Tuning a nanobody loop against a BPL/LPL catalytic domain protein

The starting design is a nanobody that sits with its CDR3 loop laid along a strand of its target, a BPL/LPL catalytic domain-containing protein from Prevotellaceae. All structures and outcomes here are computed rather than measured, with each effect judged from a predicted interface.

Target sequence: MEDIKIIKVDETSSTNVLMREYSGEEGRLMTVGVAAFQSAGRGQGENKWESERGKNLTFSIKVYPVALPVMRQYVMLEAESLAIRDALAGYVDDITIKWPNDIYWCDKKISGTLSECTISGSHVGSCILGTGINLNQREFVSDAPNPVSLSQILGRDIDADEVLGVLLRRFEVYLGMVNEGRYDEVASLYSAALYRRSGRHAYKDAGGDFMAELECIEPDGHLVLRRDDGSLSRYAFKEVKYVL

Starting nanobody, numbered sequentially along the chain: EVQLVESGGGLVQPGGSLRLSCAASGRLSDFKGVAWYRQAPGKGRELVAGINSDGSTTYADSVKGRFTISRDNAKNTLYLQMNSLRPEDTAVYYCVASNYYFDDDPGNYPSIIYYWGQGTLVTVSS

Predicted structure:
């Protein structure tokens, strides 16, 4: 049953949409839709994903996790984030996971992931994990504040198929752990790889700017920060900003 | 655990009306959006209508002007009033609850979760 199918298209509005419409792949470990260009690329909130045709790696992975409880669904994003981090760490140092769904090199964003899960009863039925990785794009024309590509860091063009191949092998490992019920192990690896994992850093919420240290990531994906006065603040996505 | 149970489906002639209901075990008001999807034979599941926590609604073009989604928070029930039914409306209709605000940019959500009911069959046939 460990069967990976890769579907390549020249252009789609979104690889997540492509994978939602795709059917007939029961029994496969995963199905991957790869596109040369996304005309309606998605991003976090106000920050749209900027991607030049043929320069980057743009794909979605559709999977059917085994017996994954709805309360642990965040582990799917953790597992893929780890796979992306492992693949990129083979090329450059200083790759981290910026909570919840970005991959950073130093203080710059190199990858983002969006997740959609369908619940079946009390467990996850399917997940689609859509990812963009900046590989060979060297000029970013959008107002995004901190993008970087792997080729900018390395000074050479990068083979997208090679990066995807490594990534999928690593994701298979983490997906295997999820399918064995080893959620806390995956979450622990994710937390160990976090951007700003240690030390005191600047943040901003609705009450203004503050300094804090990472306390934990809760199993449901909430960020918990410990402030200078020792109090804990718990955040969902977009309730807090990293002040870079 | 969230359980969604649809009712009100059945056989109806073209031009007829049906009202679907969806009862929830949890509070529907706790979700960013609740919606009706449908799946016709041999087709994928498609959004029919959604209603968000602030009361805003969205409709598929194929049903605009004929279908009305509504929510009764006191009864914790989602409704779909279907008028002027056509044979192409024949489908299993599903109640769906989500942390997704329908018509919002999906990029505002690092993880979107959809809870599905079991469905109720609507057949429009002469």
């Amino acid at each position: 049953m460990e069967d990976i199918k890769i579907i390549k298209v020249d252009e789609t509005s979104s690889t997540n949409v492509l994978m939602r419409e795709y059917s007939g792949e029961e029994g496969r470990l995963m199905t991957v839709g790869v596109a040369a260009f996304q005309s309606a690329g998605r991003g976090q909130g106000e920050n749209k994903w900027e991607s030049e045709r043929g320069k980057n790696l743009t794909f979605s992975i559709k999977v059917y996790p085994v017996a994954l409880p709805v309360m642990r669904q965040y582990v799917m994003l953790e597992a893929e984030s780890l796979a992306i981090r492992d693949a990129l760490a083979g090329y450059v140092d200083d790759i981290t996971i910026k909570w919840p769904n970005d991959i950073y090199w130093c203080d710059k964003k190199i990858s983002g992931t969006l997740s959609e899960c369908t619940i079946s009863g009390s467990h996850v039925g399917s997940c689609i994990l859509g990812t963009g990785i900046n590989l060979n794009q060297r000029e970013f024309v959008s107002d995004a504040p901190n993008p970087v590509s792997l080729s900018q860091i390395l000074g050479r063009d990068i083979d997208a198929d090679e990066v995807l191949g490594v990534l999928l092998r690593r994701f298979e490992v983490y997906l295997g752990m999820v399918n064995e019920g080893r959620y806390d192990e995956v979450a622990s690896l994710y937390s160990a790889a976090l951007y700003r994992r240690s030390g005191r850093h600047a943040y901003k919420d609705a009450g203004g700017d503050f300094m804090a240290e990472l306390e934990c990531i809760e199993p449901d994906g909430h960020l918990v920060l410990r402030r200078d006065d020792g109090s804990l603040s718990r955040y969902a996505f977009k309730e807090v900003k990293y002040v870079l | 655990e969230v359980q969604l149970v649809e009712s009100g489906g059945g056989l109806v002639q073209p031009g007829g009306s049906l009202r679907l209901s969806c009862a929830a075990s949890g509070r529907l008001s706790d979700f960013k959006g609740v919606a009706w999807y449908r799946q016709a034979p041999g087709k994928g599941r498609e959004l029919v209508a959604g209603i968000n926590s602030d009361g805003s609604t969205t409709y598929a073009d194929s049903v605009k002007g004929r279908f009305t989604i509504s929510r009764d928070n006191a009864k914790n029930t989602l409704y779909l009033q279907m008028n002027s039914l056509r044979p192409e409306d024949t489908a299993v209709y599903y109640c769906v609850a989500s942390n997704y605000y329908f018509d919002d940019d999906p990029g505002n959500y690092p993880s979107i979760i959809y809870y599905w009911g079991q469905g109720t069959l609507v057949t429009v046939s002469s």

The binder's Pro110, Ile112 and Tyr114 form backbone hydrogen bonds along target Ser115, Cys117 and Ile119. Binder Ile113 and Tyr115 rest against target Ile119, while binder Ser111 hydrogen-bonds to target Gln73 on a nearby helix. Earlier in CDR3, Pro106, Gly107 and Asn108 meet the target's Arg42 to Gly45 stretch.

What does G107R+S111G+I113R do to this design? Predicted affinity falls sharply. The mutations replace a flexible glycine, remove the hydroxyl that bonds to target Gln73, and put a charge beside target Ile119. Any could matter, but the variant cannot be placed reliably, so its new contacts are unknown.

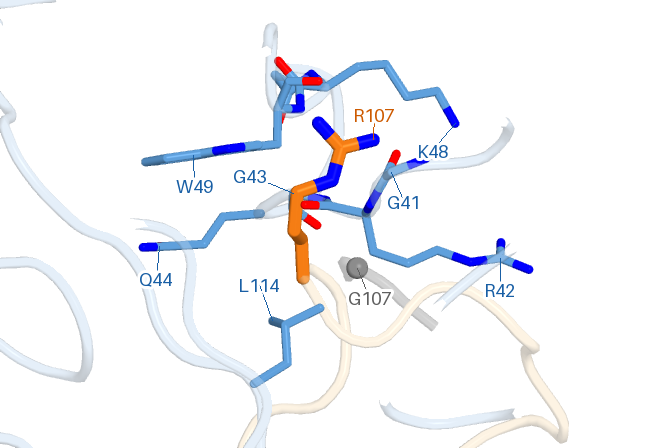
G107R overlaid on the earlier pose, with the old residue gray, the new one orange, and target residues including Arg42, Gln44 and Trp49 blue. In every panel, a dashed line is a polar contact in that particular model; the text goes by what most predictions agree on, which may be fewer bonds.

How does G107D+P110S+Y114E fare? It comes out far behind in the prediction, with no dependable pose. Binder Pro110 normally nestles against target Pro100, Asn101 and Phe237. Serine would offer less nonpolar surface there, though the added acids could also be responsible.

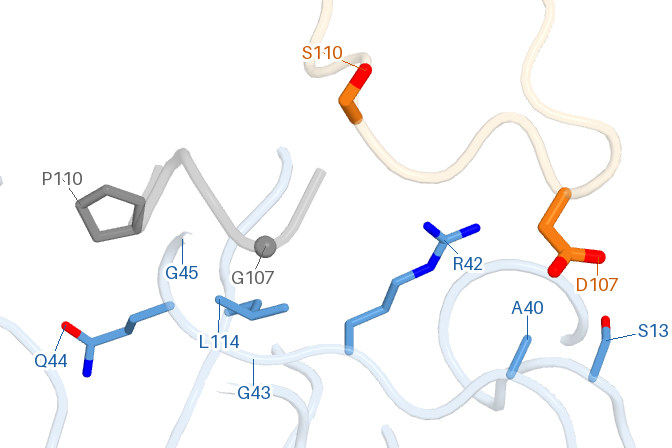
P110S and G107D on the earlier pose, near target Arg42, Gln44 and Leu114.

What about N108E alone? It is predicted to diminish binding greatly. Binder Asn108 hydrogen-bonds to target Lys238 and the backbone of target Gly45. Glutamate might seem a natural partner for lysine, but it lacks asparagine's hydrogen-bond donor. That may matter in this version of the loop, although the pose is too uncertain to tell.

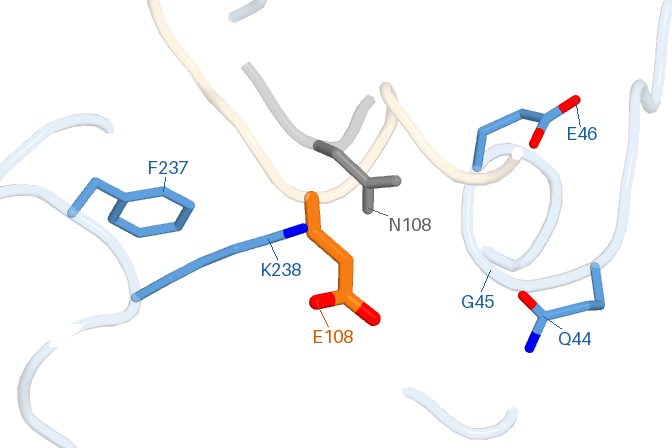
N108E beside target Gly45, Glu46 and Lys238.

What happens with I112V+I113L+Y115F? The modelled interaction gets much weaker, and no clear placement emerges. The original side chains lie against target Glu116, Gln73, Ile119 and Val70. All the replacements are hydrophobic, which suggests that greasiness alone is not enough along this strand.

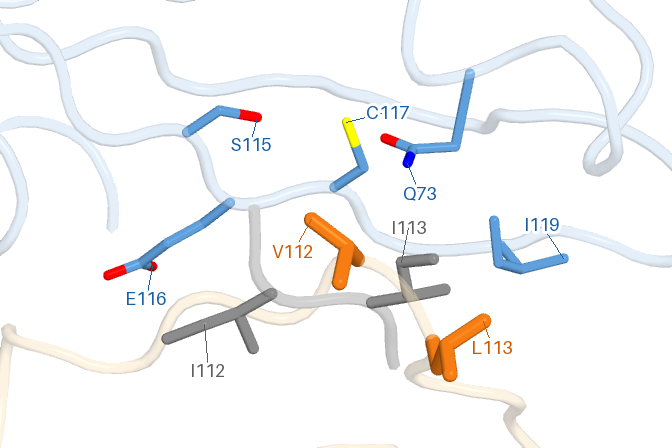
I112V and I113L on the earlier pose, with target Gln73, Glu116 and Ile119.

Where does G107S+S111I+Y114D land? Far behind in the prediction, without a trustworthy pose. Binder Ser111 gives up its hydrogen-bonding group, and Tyr114, whose backbone pairs with target Cys117 and Ile119, becomes aspartate. Aspartate generally suits strands poorly, making it a plausible but unproven cause.

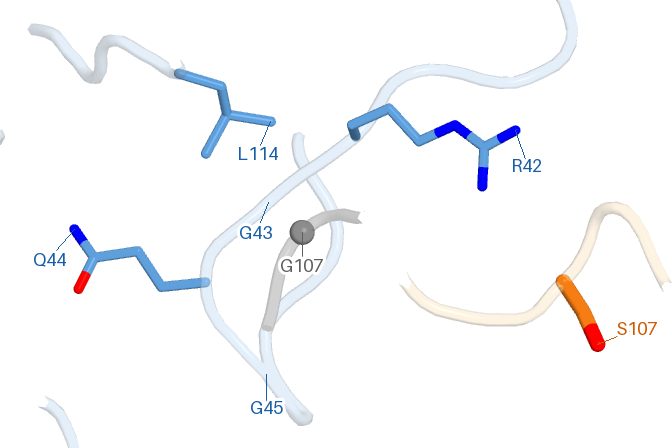
G107S on the earlier pose, near target Gly43, Gln44 and Gly45.

How about G107Q+N108T+I112M? This trial is computed to be strongly unfavorable. It alters both the binder residues that bond to target Gln44 and Gly45 and the isoleucine lying on target Glu116. With the new geometry unresolved, the contacts cannot say which matters.

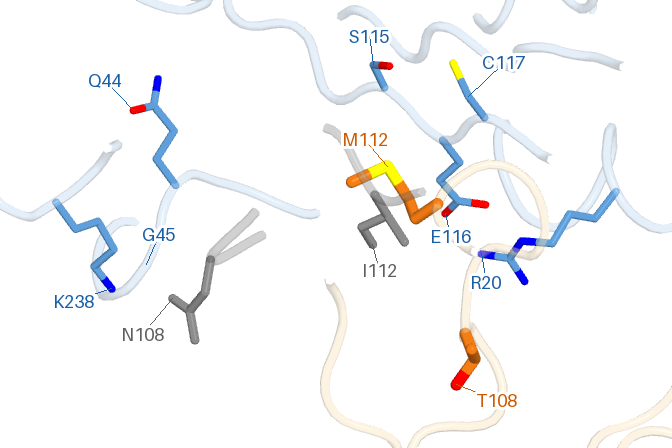
I112M and N108T on the earlier pose, with target Gly45, Glu116 and Lys238.

What comes of G107L+N108Y+Y115I? Predicted affinity falls steeply. Bulkier residues might crowd target Gln44 and Gly45, and the binder loses the ring that covers target Val70 and Ile119. Both explanations are guesses, since the variant has no reliable placement.

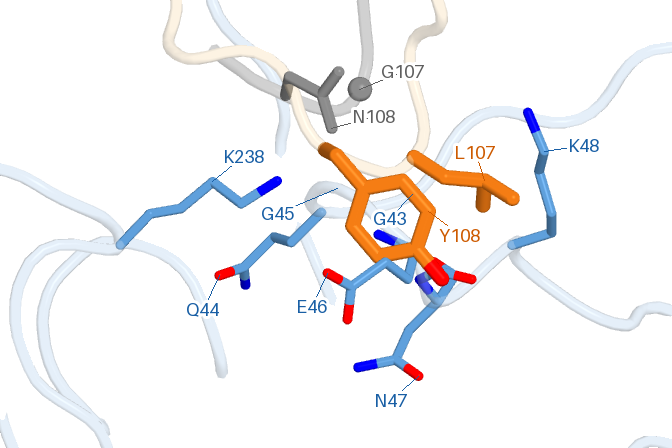
N108Y and G107L on the earlier pose, near target Gln44, Gly45 and Lys238.

And G107T+N108R+I113N? The modelled interaction gets far weaker, leaving the pose in doubt. Arginine would bring a positive charge near target Lys238, and asparagine would offer target Ile119 less nonpolar surface, but their effects cannot be separated.

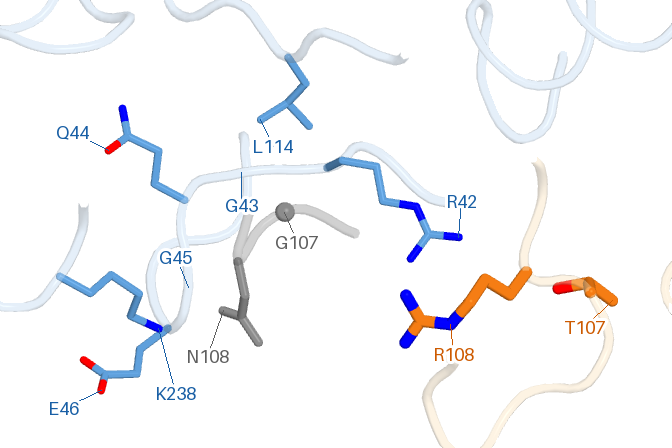
N108R and G107T on the earlier pose, beside target Gln44, Glu46 and Lys238.

What does I113T do by itself? It is predicted to diminish binding sharply. Binder Ile113 leans on target Gln73 and Ile119. Threonine keeps the branched shape but is smaller and more polar, so the starting loop may depend on that packing. No credible pose is available to check this.

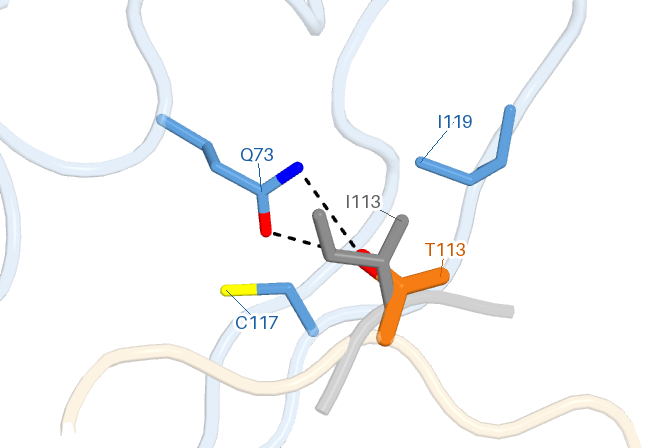
I113T among target Gln73, Cys117 and Ile119.

How does N108R+P110L+Y115F compare? It comes out well behind in the prediction, with its position unresolved. The binder loses the amide that bonds to target Lys238 and the rigid proline against target Pro100 and Phe237, either of which might unsettle the loop.

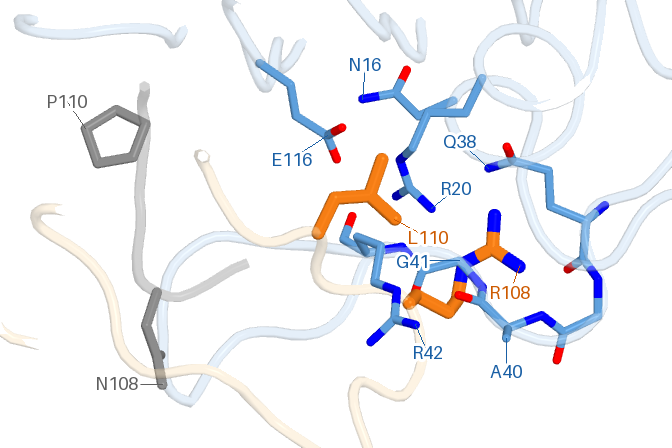
P110L and N108R on the earlier pose, with target Arg20, Arg42 and Glu116.

What is the effect of P106R+P110Q+Y114W? It is computed to be highly unfavorable, so the starting design remains the best design so far. Binder Pro106 touches target Arg42, where another arginine could be repelled, and replacing both prolines may loosen the loop. The structure is too uncertain to confirm either idea.

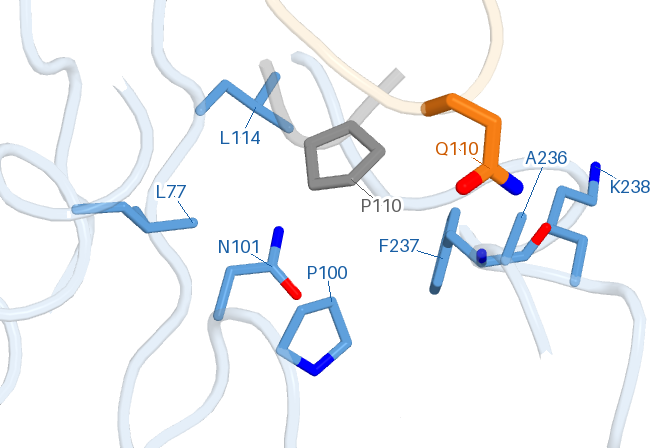
P110Q on the earlier pose, near target Pro100, Asn101 and Phe237.

What happens with G107S+N108E+S111I? Predicted affinity rises greatly, and all three mutations are carried forward. Binder Ile111 trades serine's hydrogen bond to Gln73 for packing against target Gln73, Tyr74, Leu77 and Ser115, a partly nonpolar patch suited to isoleucine. Binder Ser107 bonds to the backbone of target Gly43, replacing glycine's bonds to Gln44 and Gly45. Binder Glu108 only grazes the target, and Pro110 loses its backbone bond to target Ser115.

Since N108E alone is unfavorable, the other two mutations appear to drive the gain, perhaps through the new packing, though neither is isolated. That pair also came out behind alongside Y114D, which casts further suspicion on the aspartate.

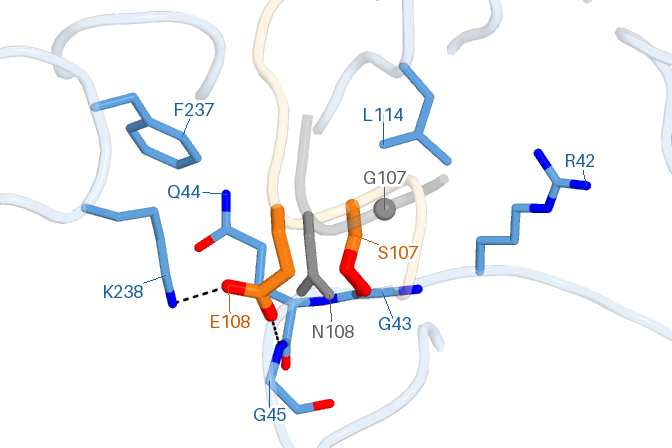
G107S and N108E beside target Gly43, Gln44 and Lys238.

On this new background, what does P106Y+Y114N+Y115L do? The modelled interaction gets much weaker, with no convincing pose. The binder loses its proline at target Arg42 and its aromatic rings on target Glu116 and Ile119. Lost strand packing is one possible reason.

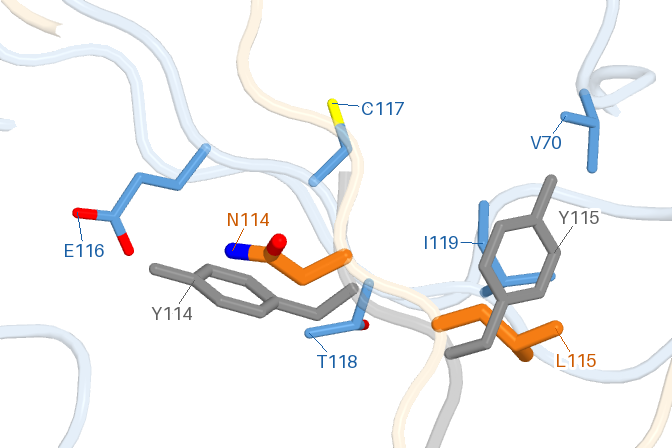
Y114N and Y115L along target Glu116, Cys117 and Ile119.

How does S107Y+Y114F+Y115M fare? It comes out far behind the best design so far in the prediction. Tyrosine may be too large for serine's spot by target Gly43, and methionine may cover target Ile119 differently, but the variant's contacts cannot be established.

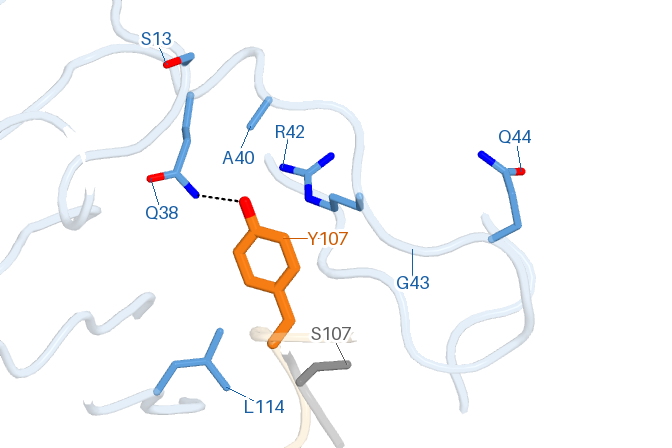
S107Y near target Arg42, Gly43 and Gln44.

What about S107K alone? Predicted affinity falls a long way. Serine's bond to target Gly43 disappears, and lysine merely brushes target Ala40 and Leu114. The nanobody shifts, separating its Pro106, Pro110 and Ile111 from target Arg42, Pro100 and Gln73, respectively. New contacts, including a salt bridge from binder Lys32 to target Glu239, do not compensate. A long, charged side chain seems to fit poorly here.

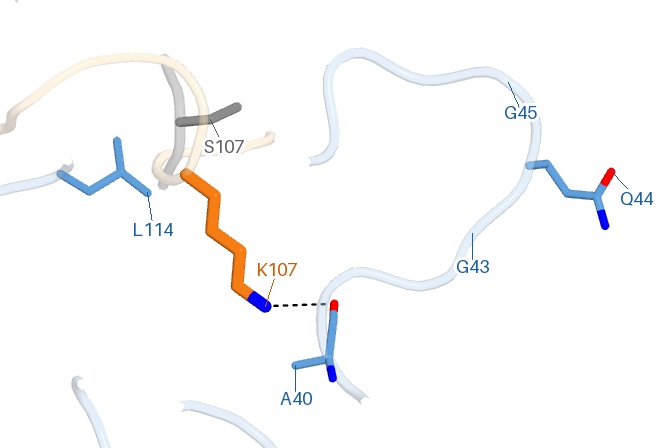
S107K with target Ala40, Gly43 and Leu114.

What does I113T do in the current loop? It is predicted to boost binding, and it is kept. Binder Thr113 still rests against target Ile119 and now hydrogen-bonds to Gln73, which isoleucine could only touch. Meanwhile, binder Ser107 loses its packing against target Gly43 and Gln44, as does binder Ile112 against target Glu116.

This reverses the mutation's effect on the starting design. Perhaps binder Ile111 now supplies enough hydrophobic anchoring, while the removal of Ser111 frees target Gln73 for a new partner.

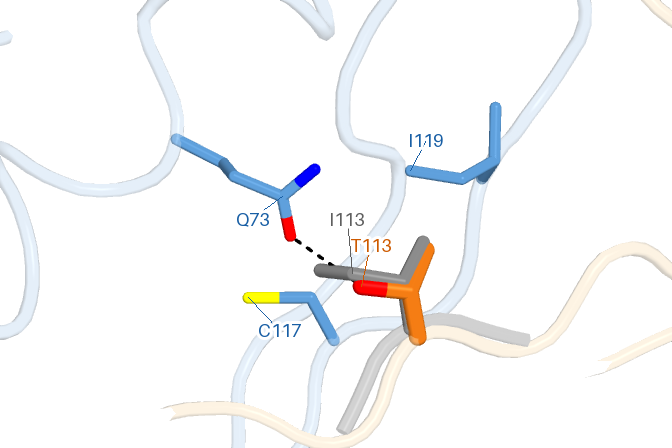
I113T with target Gln73, Cys117 and Ile119.

What comes of I112R? It is computed to be strongly unfavorable and is not kept. Binder Arg112 retains the backbone bonds to target Ser115 and Cys117 and gains packing and a salt bridge with Glu116. However, it also approaches target Arg20, and binder Pro106 loses contact with target Leu114. Repulsion between the arginines may help outweigh the salt bridge.

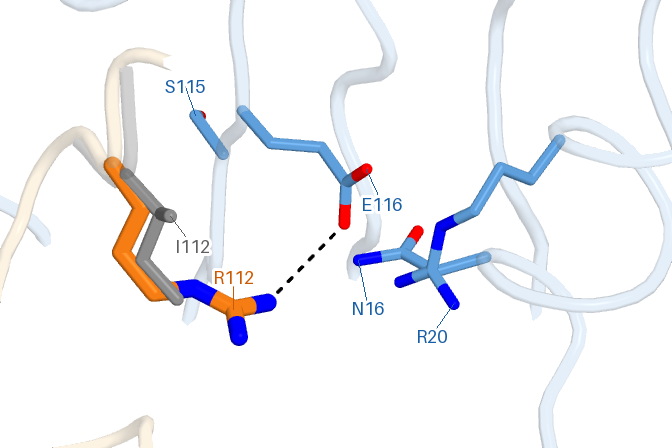
I112R near target Asn16, Arg20, Ser115 and Glu116.

The best design overall carries G107S+N108E+S111I+I113T. It comes out far ahead of the start in the prediction, with moderate confidence in its modelled interface.

Final sequence: EVQLVESGGGLVQPGGSLRLSCAASGRLSDFKGVAWYRQAPGKGRELVAGINSDGSTTYADSVKGRFTISRDNAKNTLYLQMNSLRPEDTAVYYCVASNYYFDDDPSEYPIITYYWGQGTLVTVSS

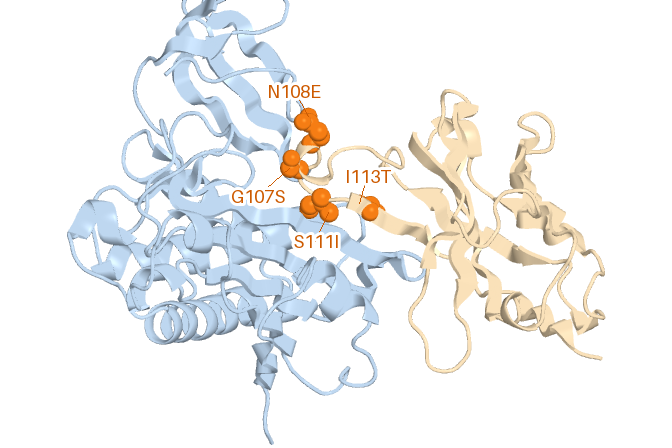
The whole final complex, with the target pale blue, the binder pale orange and the mutated side chains as orange spheres.

The predictions favor a binder that pairs its backbone with the target's Ser115 to Ile119 strand through Ile112 and Tyr114. They favor a hydrophobic residue at binder position 111, against target Tyr74 and Leu77, and in that setting a threonine at 113 to bond with target Gln73. Binder Pro106 and Pro110 supply compact rings against target Leu114, Pro100 and Phe237, while binder Tyr114, Tyr115 and Trp116 cover target Glu116, Ile119 and Thr118. None of these rings is mutated alone, so their individual importance is inferred.

The predictions disfavor long or bulky residues at binder position 107, arginine at 112 near target Arg20, and probably acidic or small polar residues at 114. They also argue against judging a mutation on one background: N108E and I113T each diminish predicted binding in the starting loop, yet both belong to the final design.